Interviewer: The target is a response regulatory domain-containing protein from an Anaerolineales bacterium.

Target sequence: MKTPQALIVEDVSDLSIIFSKAVTAAGYEATCLADGQIAQTYLANHIPDLLVLDIHLPGLRGDMLLKQVQEDTRFSKTKIIIVTADTRRGDELREDADLVLQKPVSYLQLRDLSSRLTAVMDHLHTKPFHSECN

Starting minibinder: SEAAQALMIANGHIEIYEANGTAEDQDLRILKRAFKMYAETTTDKEMLAKVRVKYDEIIKASQ

The predicted pose of the binder on its target:
């Protein structure tokens, strides 16, 4: 049995710890990276089951990283949670991710959504996922 | 904002403590730092009072 893998990309270390503990409590093994360029290099060699991405990163922008993940079929089964403080940005990105969460994001919220996201994809294996939009 | 981020970090660790019943030393250090920052930067004194009650309970229990 294989522990599902989560990648957390968040530059604020104290917040990254909260996200890591949330996805770990949801059953994932977490890797945390604080830099978009380091995350890009990591993704060249690793395919996580879950990506938690703060869109506001220094260096390589989070939206650039998101685009790269979406354009690469290696990540077709990767679940994507976007975290953002920007309401307009979040609305623009809803079609680009499985979930978009507006800050403030609670530990409990992320834990519960991460757990459900894996379970929902297992259930939806027999039905098209895109029919749940709206 | 700096207050909103500090609140999110402090509440995150409060929730972790409430779920686990204990806190690691690292978690307590982060909680203390985040709560101090929130107390120094927030204008929402009602929310500060609510968070302080939970904060004080955790700090007391961890001594």
């Amino acid at each position: 049995m294989k522990t599902p893998q989560a990648l957390i990309v968040e530059d604020v270390s104290d917040l990254s710890i909260i996200f890591s503990k949330a996805v770990t409590a949801a059953g994932y093994e977490a890797t945390c990276l604080a830099d978009g360029q380091i995350a890009q290099t990591y993704l060249a060699n690793h395919i996580p089951d879950l990506l938690v991405l703060d869109i506001h990163l220094p260096g390589l922008r989070g939206d650039m990283l998101l685009k790269q993940v979406q354009e690469d079929t290696r990540f077709s089964k990767t679940k994507i949670i976007i975290v953002t403080a920007d309401t307009r940005r979040g609305d623009e990105l809803r079609e680009d991710a499985d979930l978009v969460l507006q800050k403030p994001v609670s530990y409990l919220q992320l834990r519960d959504l991460s757990s459900r996201l894996t379970a929902v994809m297992d259930h939806l294996h027999t039905k098209p996922f895109h029919s749940e939009c709206n | 904002s700096e207050a909103a981020q500090a609140l999110m970090i402090a509440n995150g660790h409060i929730e972790i403590y409430e779920a686990n019943g204990t806190a690691e030393d690292q978690d307590l250090r982060i909680l203390k730092r985040a709560f101090k920052m929130y107390a120094e930067t927030t204008t929402d004194k009602e929310m500060l009072a609510k968070v302080r009650v939970k904060y004080d309970e955790i700090i007391k229990a961890s001594q």

Designer: Every structure here is predicted, and every binding outcome is inferred from those structures rather than measured.

Interviewer: The first step is G12F. The binder's Gly12 only grazes the target's Ile18 and Tyr107. What happens?

Designer: It is a large predicted loss, with no reliable placement of the binder. The ring may not fit this version of the interface.

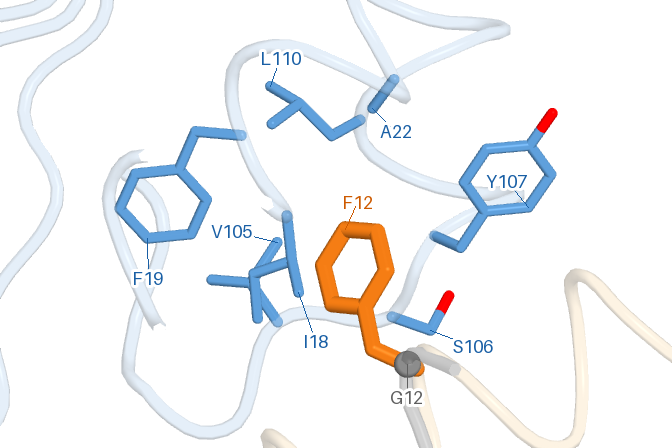
G12F near target Ile18, Phe19 and Tyr107, with the old side chain gray, the new one orange and target residues blue. Here and below, any dashes link polar atoms that lie close in one sampled model; the discussion ignores those that don't recur across predictions.

Interviewer: What about I9T/E24V? Ile9, in the first helix, rests against target Asp14 and Ile18, while Glu24, in a loop, forms a salt bridge with target Lys21.

Designer: Predicted affinity is lower. Thr9 keeps only Asp14, the bridge disappears, and binder Ile30 loses its contacts. Either substitution could be responsible.

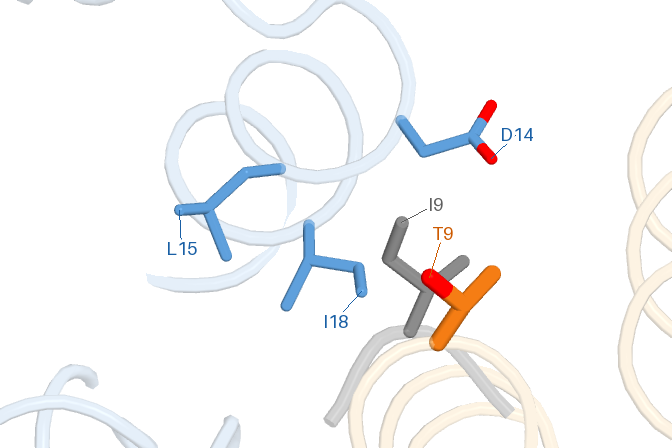
I9T beside target Asp14, Leu15 and Ile18.

Interviewer: And M8E/G12L? Met8, a helical turn from that glycine, lies against target Leu15, Lys103, Pro104 and Val105.

Designer: The calculation strongly disfavors it and gives no dependable binding arrangement. A charge in a largely nonpolar patch could be costly, as could leucine's bulk.

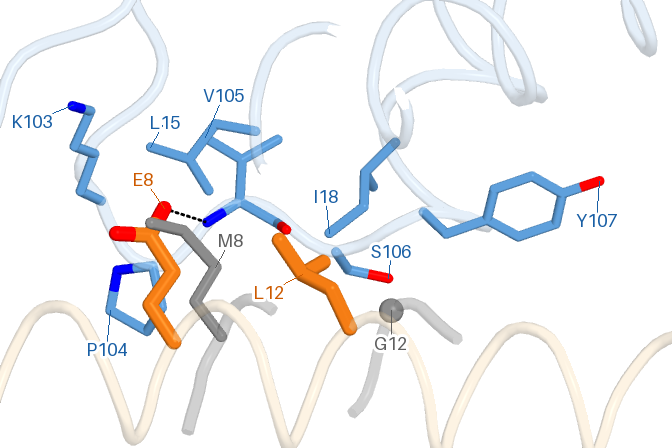
M8E/G12L with target Leu15, Ile18 and Lys103 through Tyr107.

Interviewer: I16M changes a first-helix residue that contacts target Lys21 and Tyr107. How does it fare?

Designer: It is expected to hurt. Methionine touches the same residues, so the contacts don't explain why.

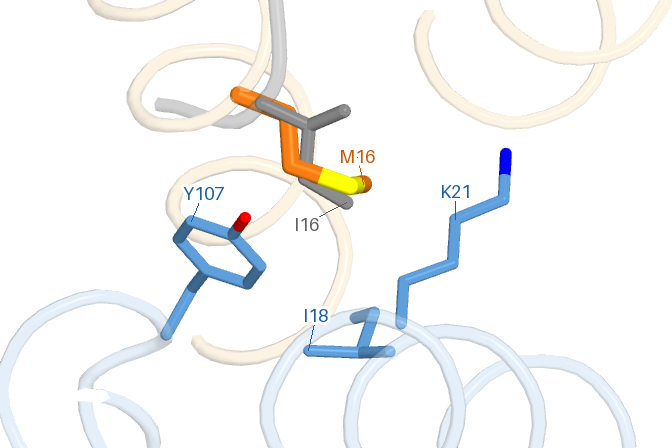
I16M among target Ile18, Lys21 and Tyr107.

Interviewer: Next is H13L/R29E. His13 sits against target Ile18, and Arg29, in the second helix, has no consistent target partner.

Designer: This is a large predicted gain, and it becomes the running best. Leu13 still meets Ile18, and Glu29 makes no lasting contact. Leucine may suit that nonpolar neighbor better, but the charge reversal could also contribute.

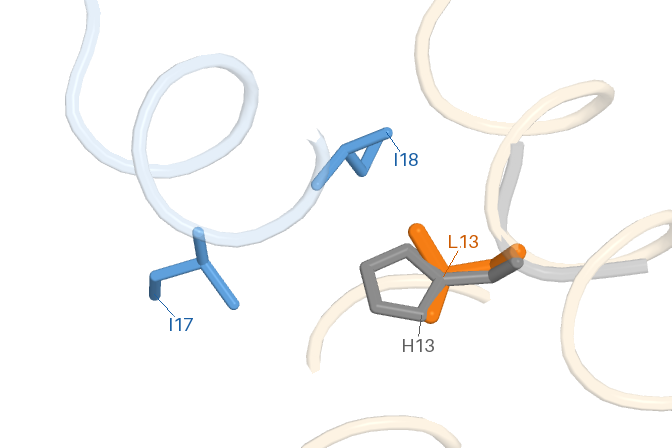
H13L next to target Ile17 and Ile18.

Interviewer: On that design, what does A19M/D27S do? Ala19 lightly touches target Tyr107 and Arg111, and Asp27, in the second helix, bridges to target Lys21.

Designer: It is predicted to bind much more weakly. Met19 reaches target Leu108, but Ser27 only brushes Lys21. The lost charge pair may outweigh the new packing, or methionine may itself be unwelcome.

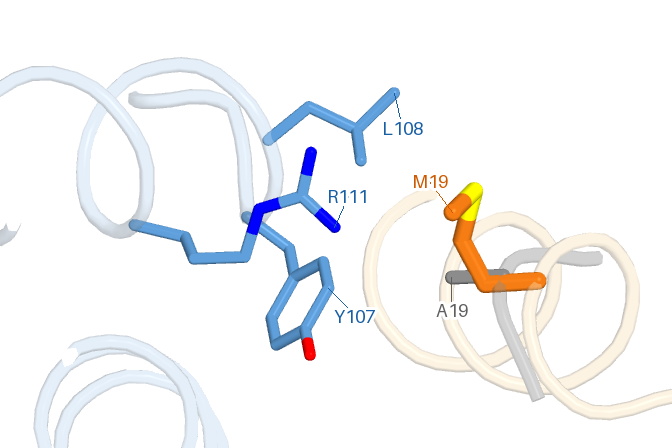
A19M with target Tyr107, Leu108 and Arg111.

Interviewer: And A19W alone, at that same lightly engaged alanine?

Designer: That is a predicted loss. Tryptophan also meets target Leu108, which suggests that adding bulk against this leucine is not enough to help.

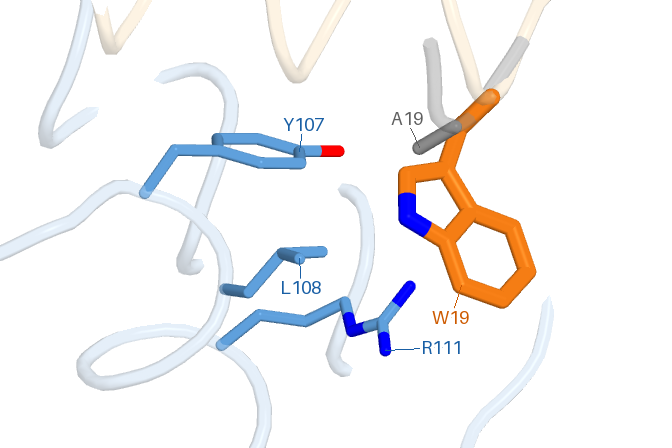
A19W near target Tyr107, Leu108 and Arg111.

Interviewer: I30A shortens a second-helix side chain lying against target Asp14 and Ile17. What follows?

Designer: The calculation disfavors it. Alanine loses Ile17 and scarcely reaches Asp14, probably leaving this patch of the target helix poorly covered.

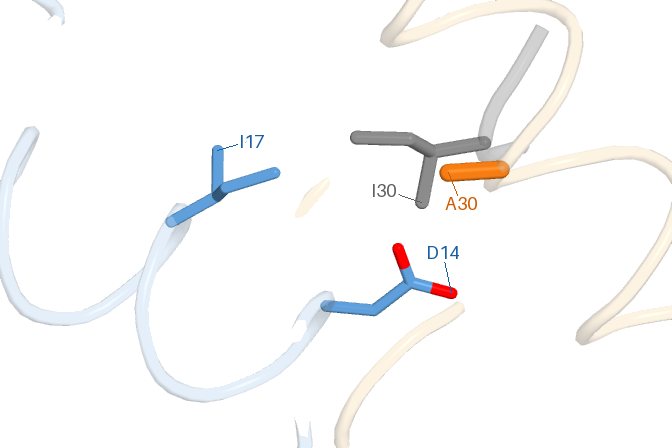
I30A beside target Asp14 and Ile17.

Interviewer: I9R/D27E replaces the isoleucine on target Asp14 and Ile18, and the aspartate paired with target Lys21.

Designer: Predicted affinity is far lower. The binder has no trustworthy position, so contacts cannot explain it. Arginine may be a poor substitute for compact nonpolar packing, though this step doesn't isolate it.

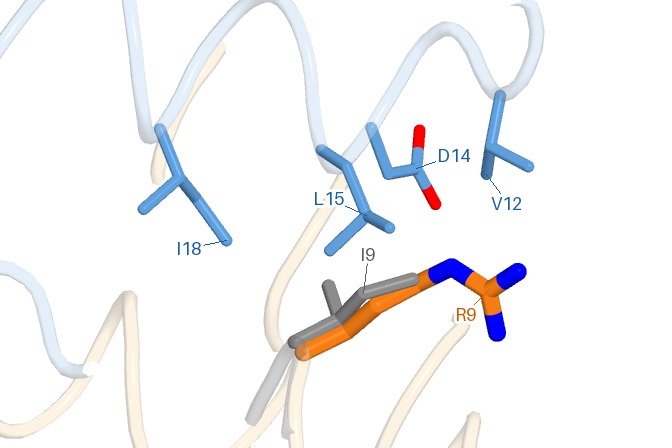
I9R among target Val12, Asp14, Leu15 and Ile18.

Interviewer: What does I9T do by itself to that same packing?

Designer: It is expected to hurt badly. Threonine retains target Asp14 but loses Ile18, so this position seems to need a larger, more hydrophobic side chain than threonine.

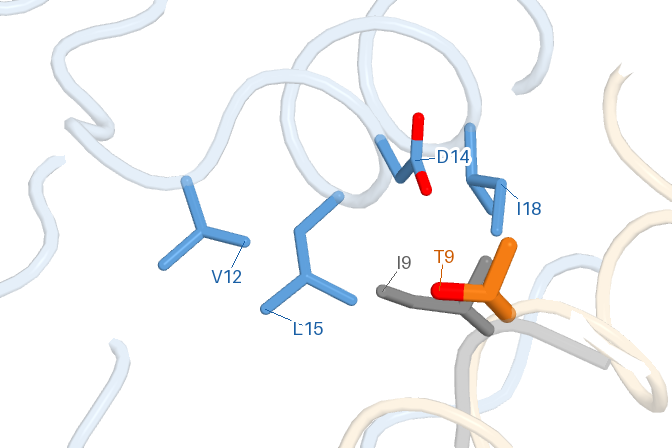
I9T with target Val12, Asp14, Leu15 and Ile18.

Interviewer: Then M8F/I30S? Met8 now contacts target Leu15, Lys103 and Pro104, and Ile30 covers target Asp14 and Ile17.

Designer: A large predicted loss results. Phe8 trades Lys103 for target Phe19 and Val105, and Ser30 hydrogen-bonds to Asp14 but leaves Ile17. Binder Glu15 also loses its bond to the backbone of target Leu108. Shrinking position 30 probably costs something again, and the ring may shift the first helix.

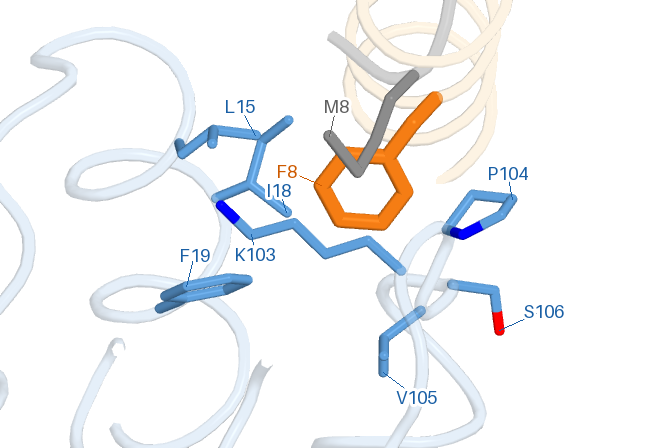
M8F near target Leu15, Phe19, Lys103, Pro104 and Val105.

Interviewer: How about E15Y? Glu15, in the first helix, hydrogen-bonds to target Ser106 and to the backbone of Tyr107 and Leu108, while nestling against those two.

Designer: The variant is predicted to bind more weakly. Tyrosine keeps the packing but none of the hydrogen bonds. A carboxylate likely suits this spot because backbone NH groups are exposed where a target helix begins.

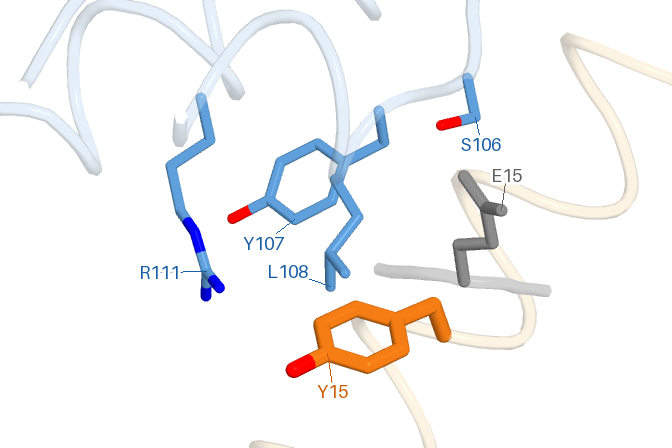
E15Y with target Ser106, Tyr107 and Leu108.

Interviewer: A19E/E24D changes the alanine skimming target Tyr107 and Arg111, and the loop glutamate bridging to target Lys21.

Designer: Predicted affinity is essentially unchanged, so the running best stays. Glu19 gains a hydrogen bond to Tyr107 and a salt bridge with Arg111, while Asp24 has no stable partner. Binder Ile9 also loses target Ile18, and binder Glu15 loses target Ser106. The gains and losses may cancel.

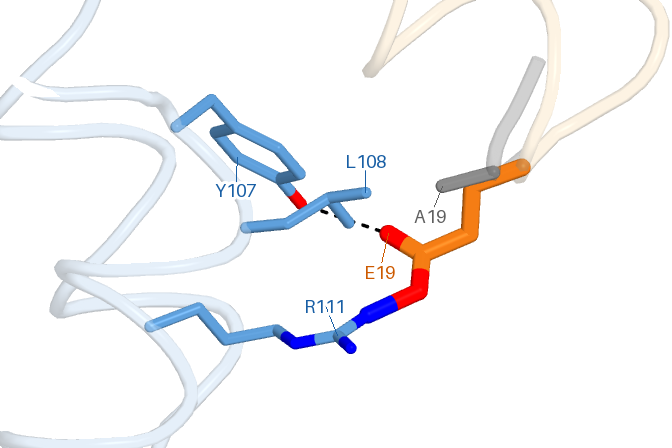
A19E beside target Tyr107, Leu108 and Arg111.

Interviewer: And E24D/D27E? Both existing residues form salt bridges with target Lys21.

Designer: The calculation favors it, making it the running best. Both bridges persist, and Glu27 also lies against the lysine. Its extra methylene may improve the fit, though the credit belongs to the pair.

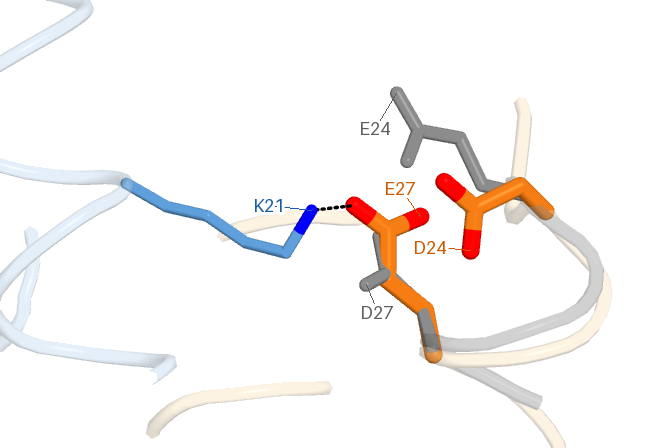
E24D/D27E around target Lys21.

Interviewer: What does I16M do here, where Ile16 touches target Ile18, Lys21 and Tyr107?

Designer: Again, a predicted loss. Methionine keeps those neighbors, but binder Glu15 loses its bond to the backbone of target Leu108. The stiffer, branched isoleucine may seat the helix better.

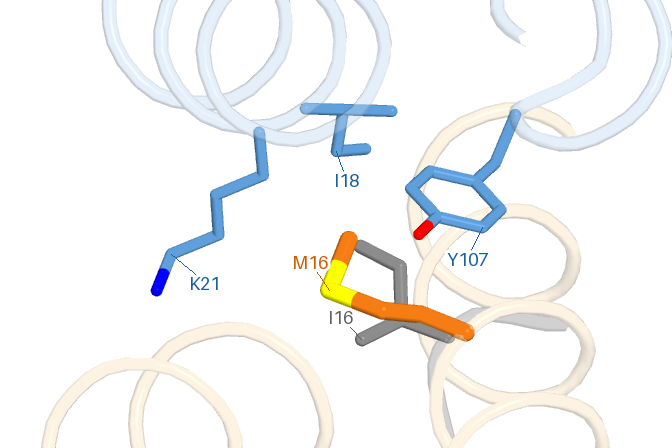
I16M with target Ile18, Lys21 and Tyr107.

Interviewer: E15A/E27R replaces the glutamate bonded to target Ser106, Tyr107 and Leu108, and the one paired with target Lys21.

Designer: It is strongly disfavored by the calculation, and no convincing complex emerges. Alanine cannot make those side-chain hydrogen bonds, and arginine may repel the lysine, so both could contribute.

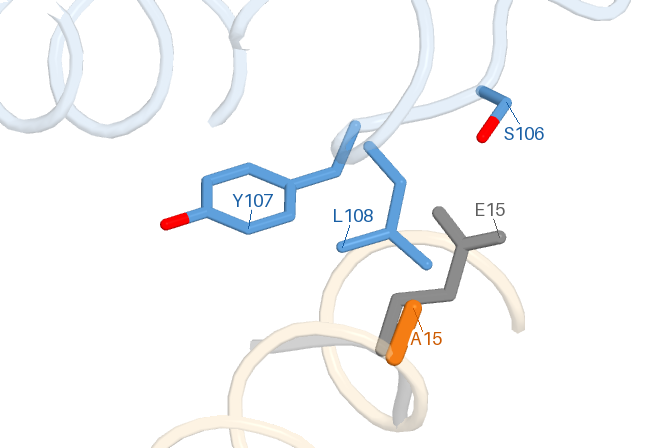
E15A laid onto the earlier design's pose, beside target Ser106, Tyr107 and Leu108.

Interviewer: What about G12F on the current running best? Gly12 still only grazes target Ile18 and Tyr107.

Designer: This time it is predicted to bind more tightly, and it is carried forward. Phe12 fits among target Ile18, Phe19, Ala22, Val105, Ser106 and Tyr107. Binder Met8 regains Val105, and binder Gln26 hydrogen-bonds to target Lys21, though binder Ile9 and Glu15 lose target Asp14 and Ser106, respectively.

The ring appears to fill a mostly hydrophobic pocket. Since the same substitution is a large predicted loss on the starting design, something among H13L, R29E, E24D and D27E presumably lets it fit, but the contacts don't reveal what.

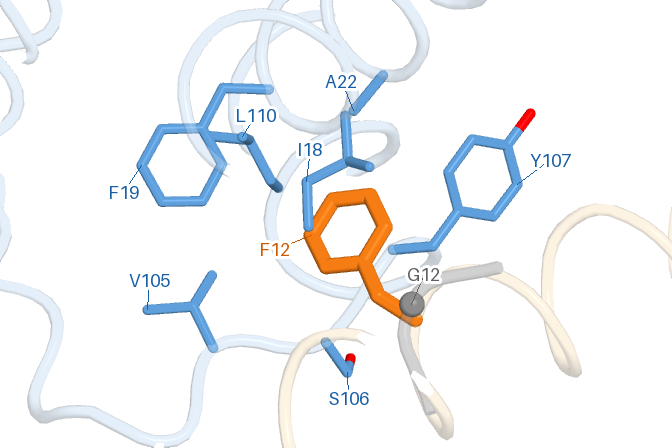
G12F among target Ile18, Phe19, Ala22, Val105 and Tyr107.

Interviewer: And Q5N/F12I? Gln5 brushes target Val12 and Leu15, while Phe12 occupies that pocket.

Designer: Predicted affinity is much lower. Asn5 has no persistent contact, and Ile12 reaches only target Ile18. Binder Met8 loses target Val105, Ile9 trades target Leu15 and Ile18 for Asp14, and binder Ala19 picks up target Leu108. An underfilled pocket probably lets the helix shift, although Q5N may share the blame.

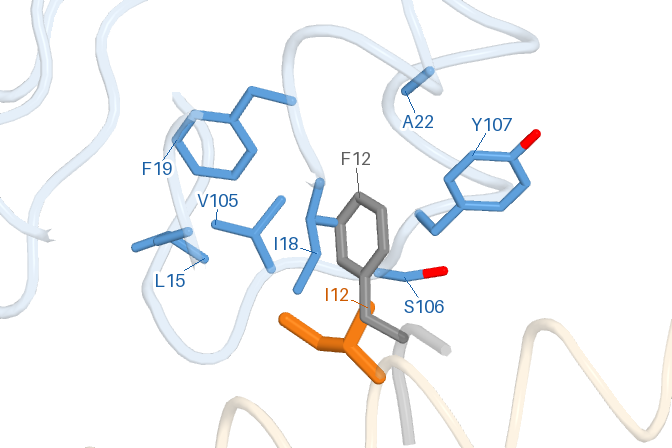
F12I with target Ile18, Phe19, Val105 and Tyr107.

Interviewer: Which design is best overall?

Designer: The one carrying G12F/H13L/E24D/D27E/R29E. It is a large predicted gain over the start, with a confidently modelled interface.

Final sequence: SEAAQALMIANFLIEIYEANGTADDQELEILKRAFKMYAETTTDKEMLAKVRVKYDEIIKASQ

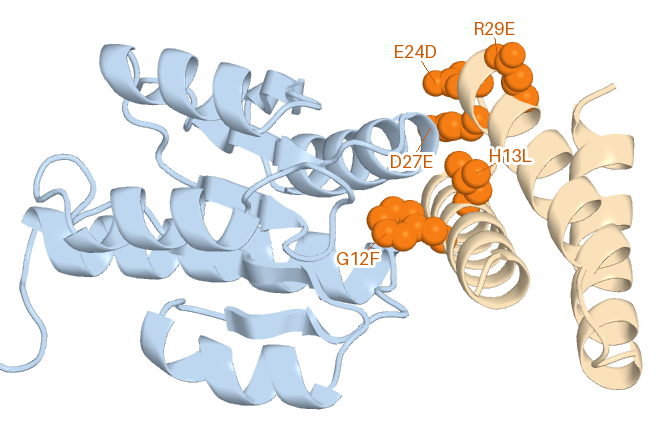
The final complex, with the target pale blue, the binder pale orange and side chains that differ from the start as orange spheres.

Interviewer: So what does this target want from a binder?

Designer: The predictions favor a hydrophobic face on the first helix. Binder Met8 covers target Leu15 and the loop from Lys103 to Val105, binder Ile9 and Leu13 meet target Ile18, and binder Ile16 rests on target Lys21 and Tyr107. Phenylalanine at binder position 12 fills the central pocket, but is favored only with the other retained substitutions in place.

Around that face, they favor acidic side chains: binder Glu15 at the backbone of target Tyr107 and Leu108, and binder Asp24 and Glu27 around target Lys21. On the second helix, Ile30 supplies nonpolar bulk against target Asp14 and Ile17. Binder Gln26 bonds to target Lys21 and binder Arg33 bridges to target Asp14, though neither is varied here.

The predictions disfavor threonine at binder position 9, tyrosine at 15, methionine at 16, tryptophan at 19 and alanine at 30. Combinations that put leucine or isoleucine at 12, replace Met8, or remove an acid facing target Lys21 are also expected to hurt.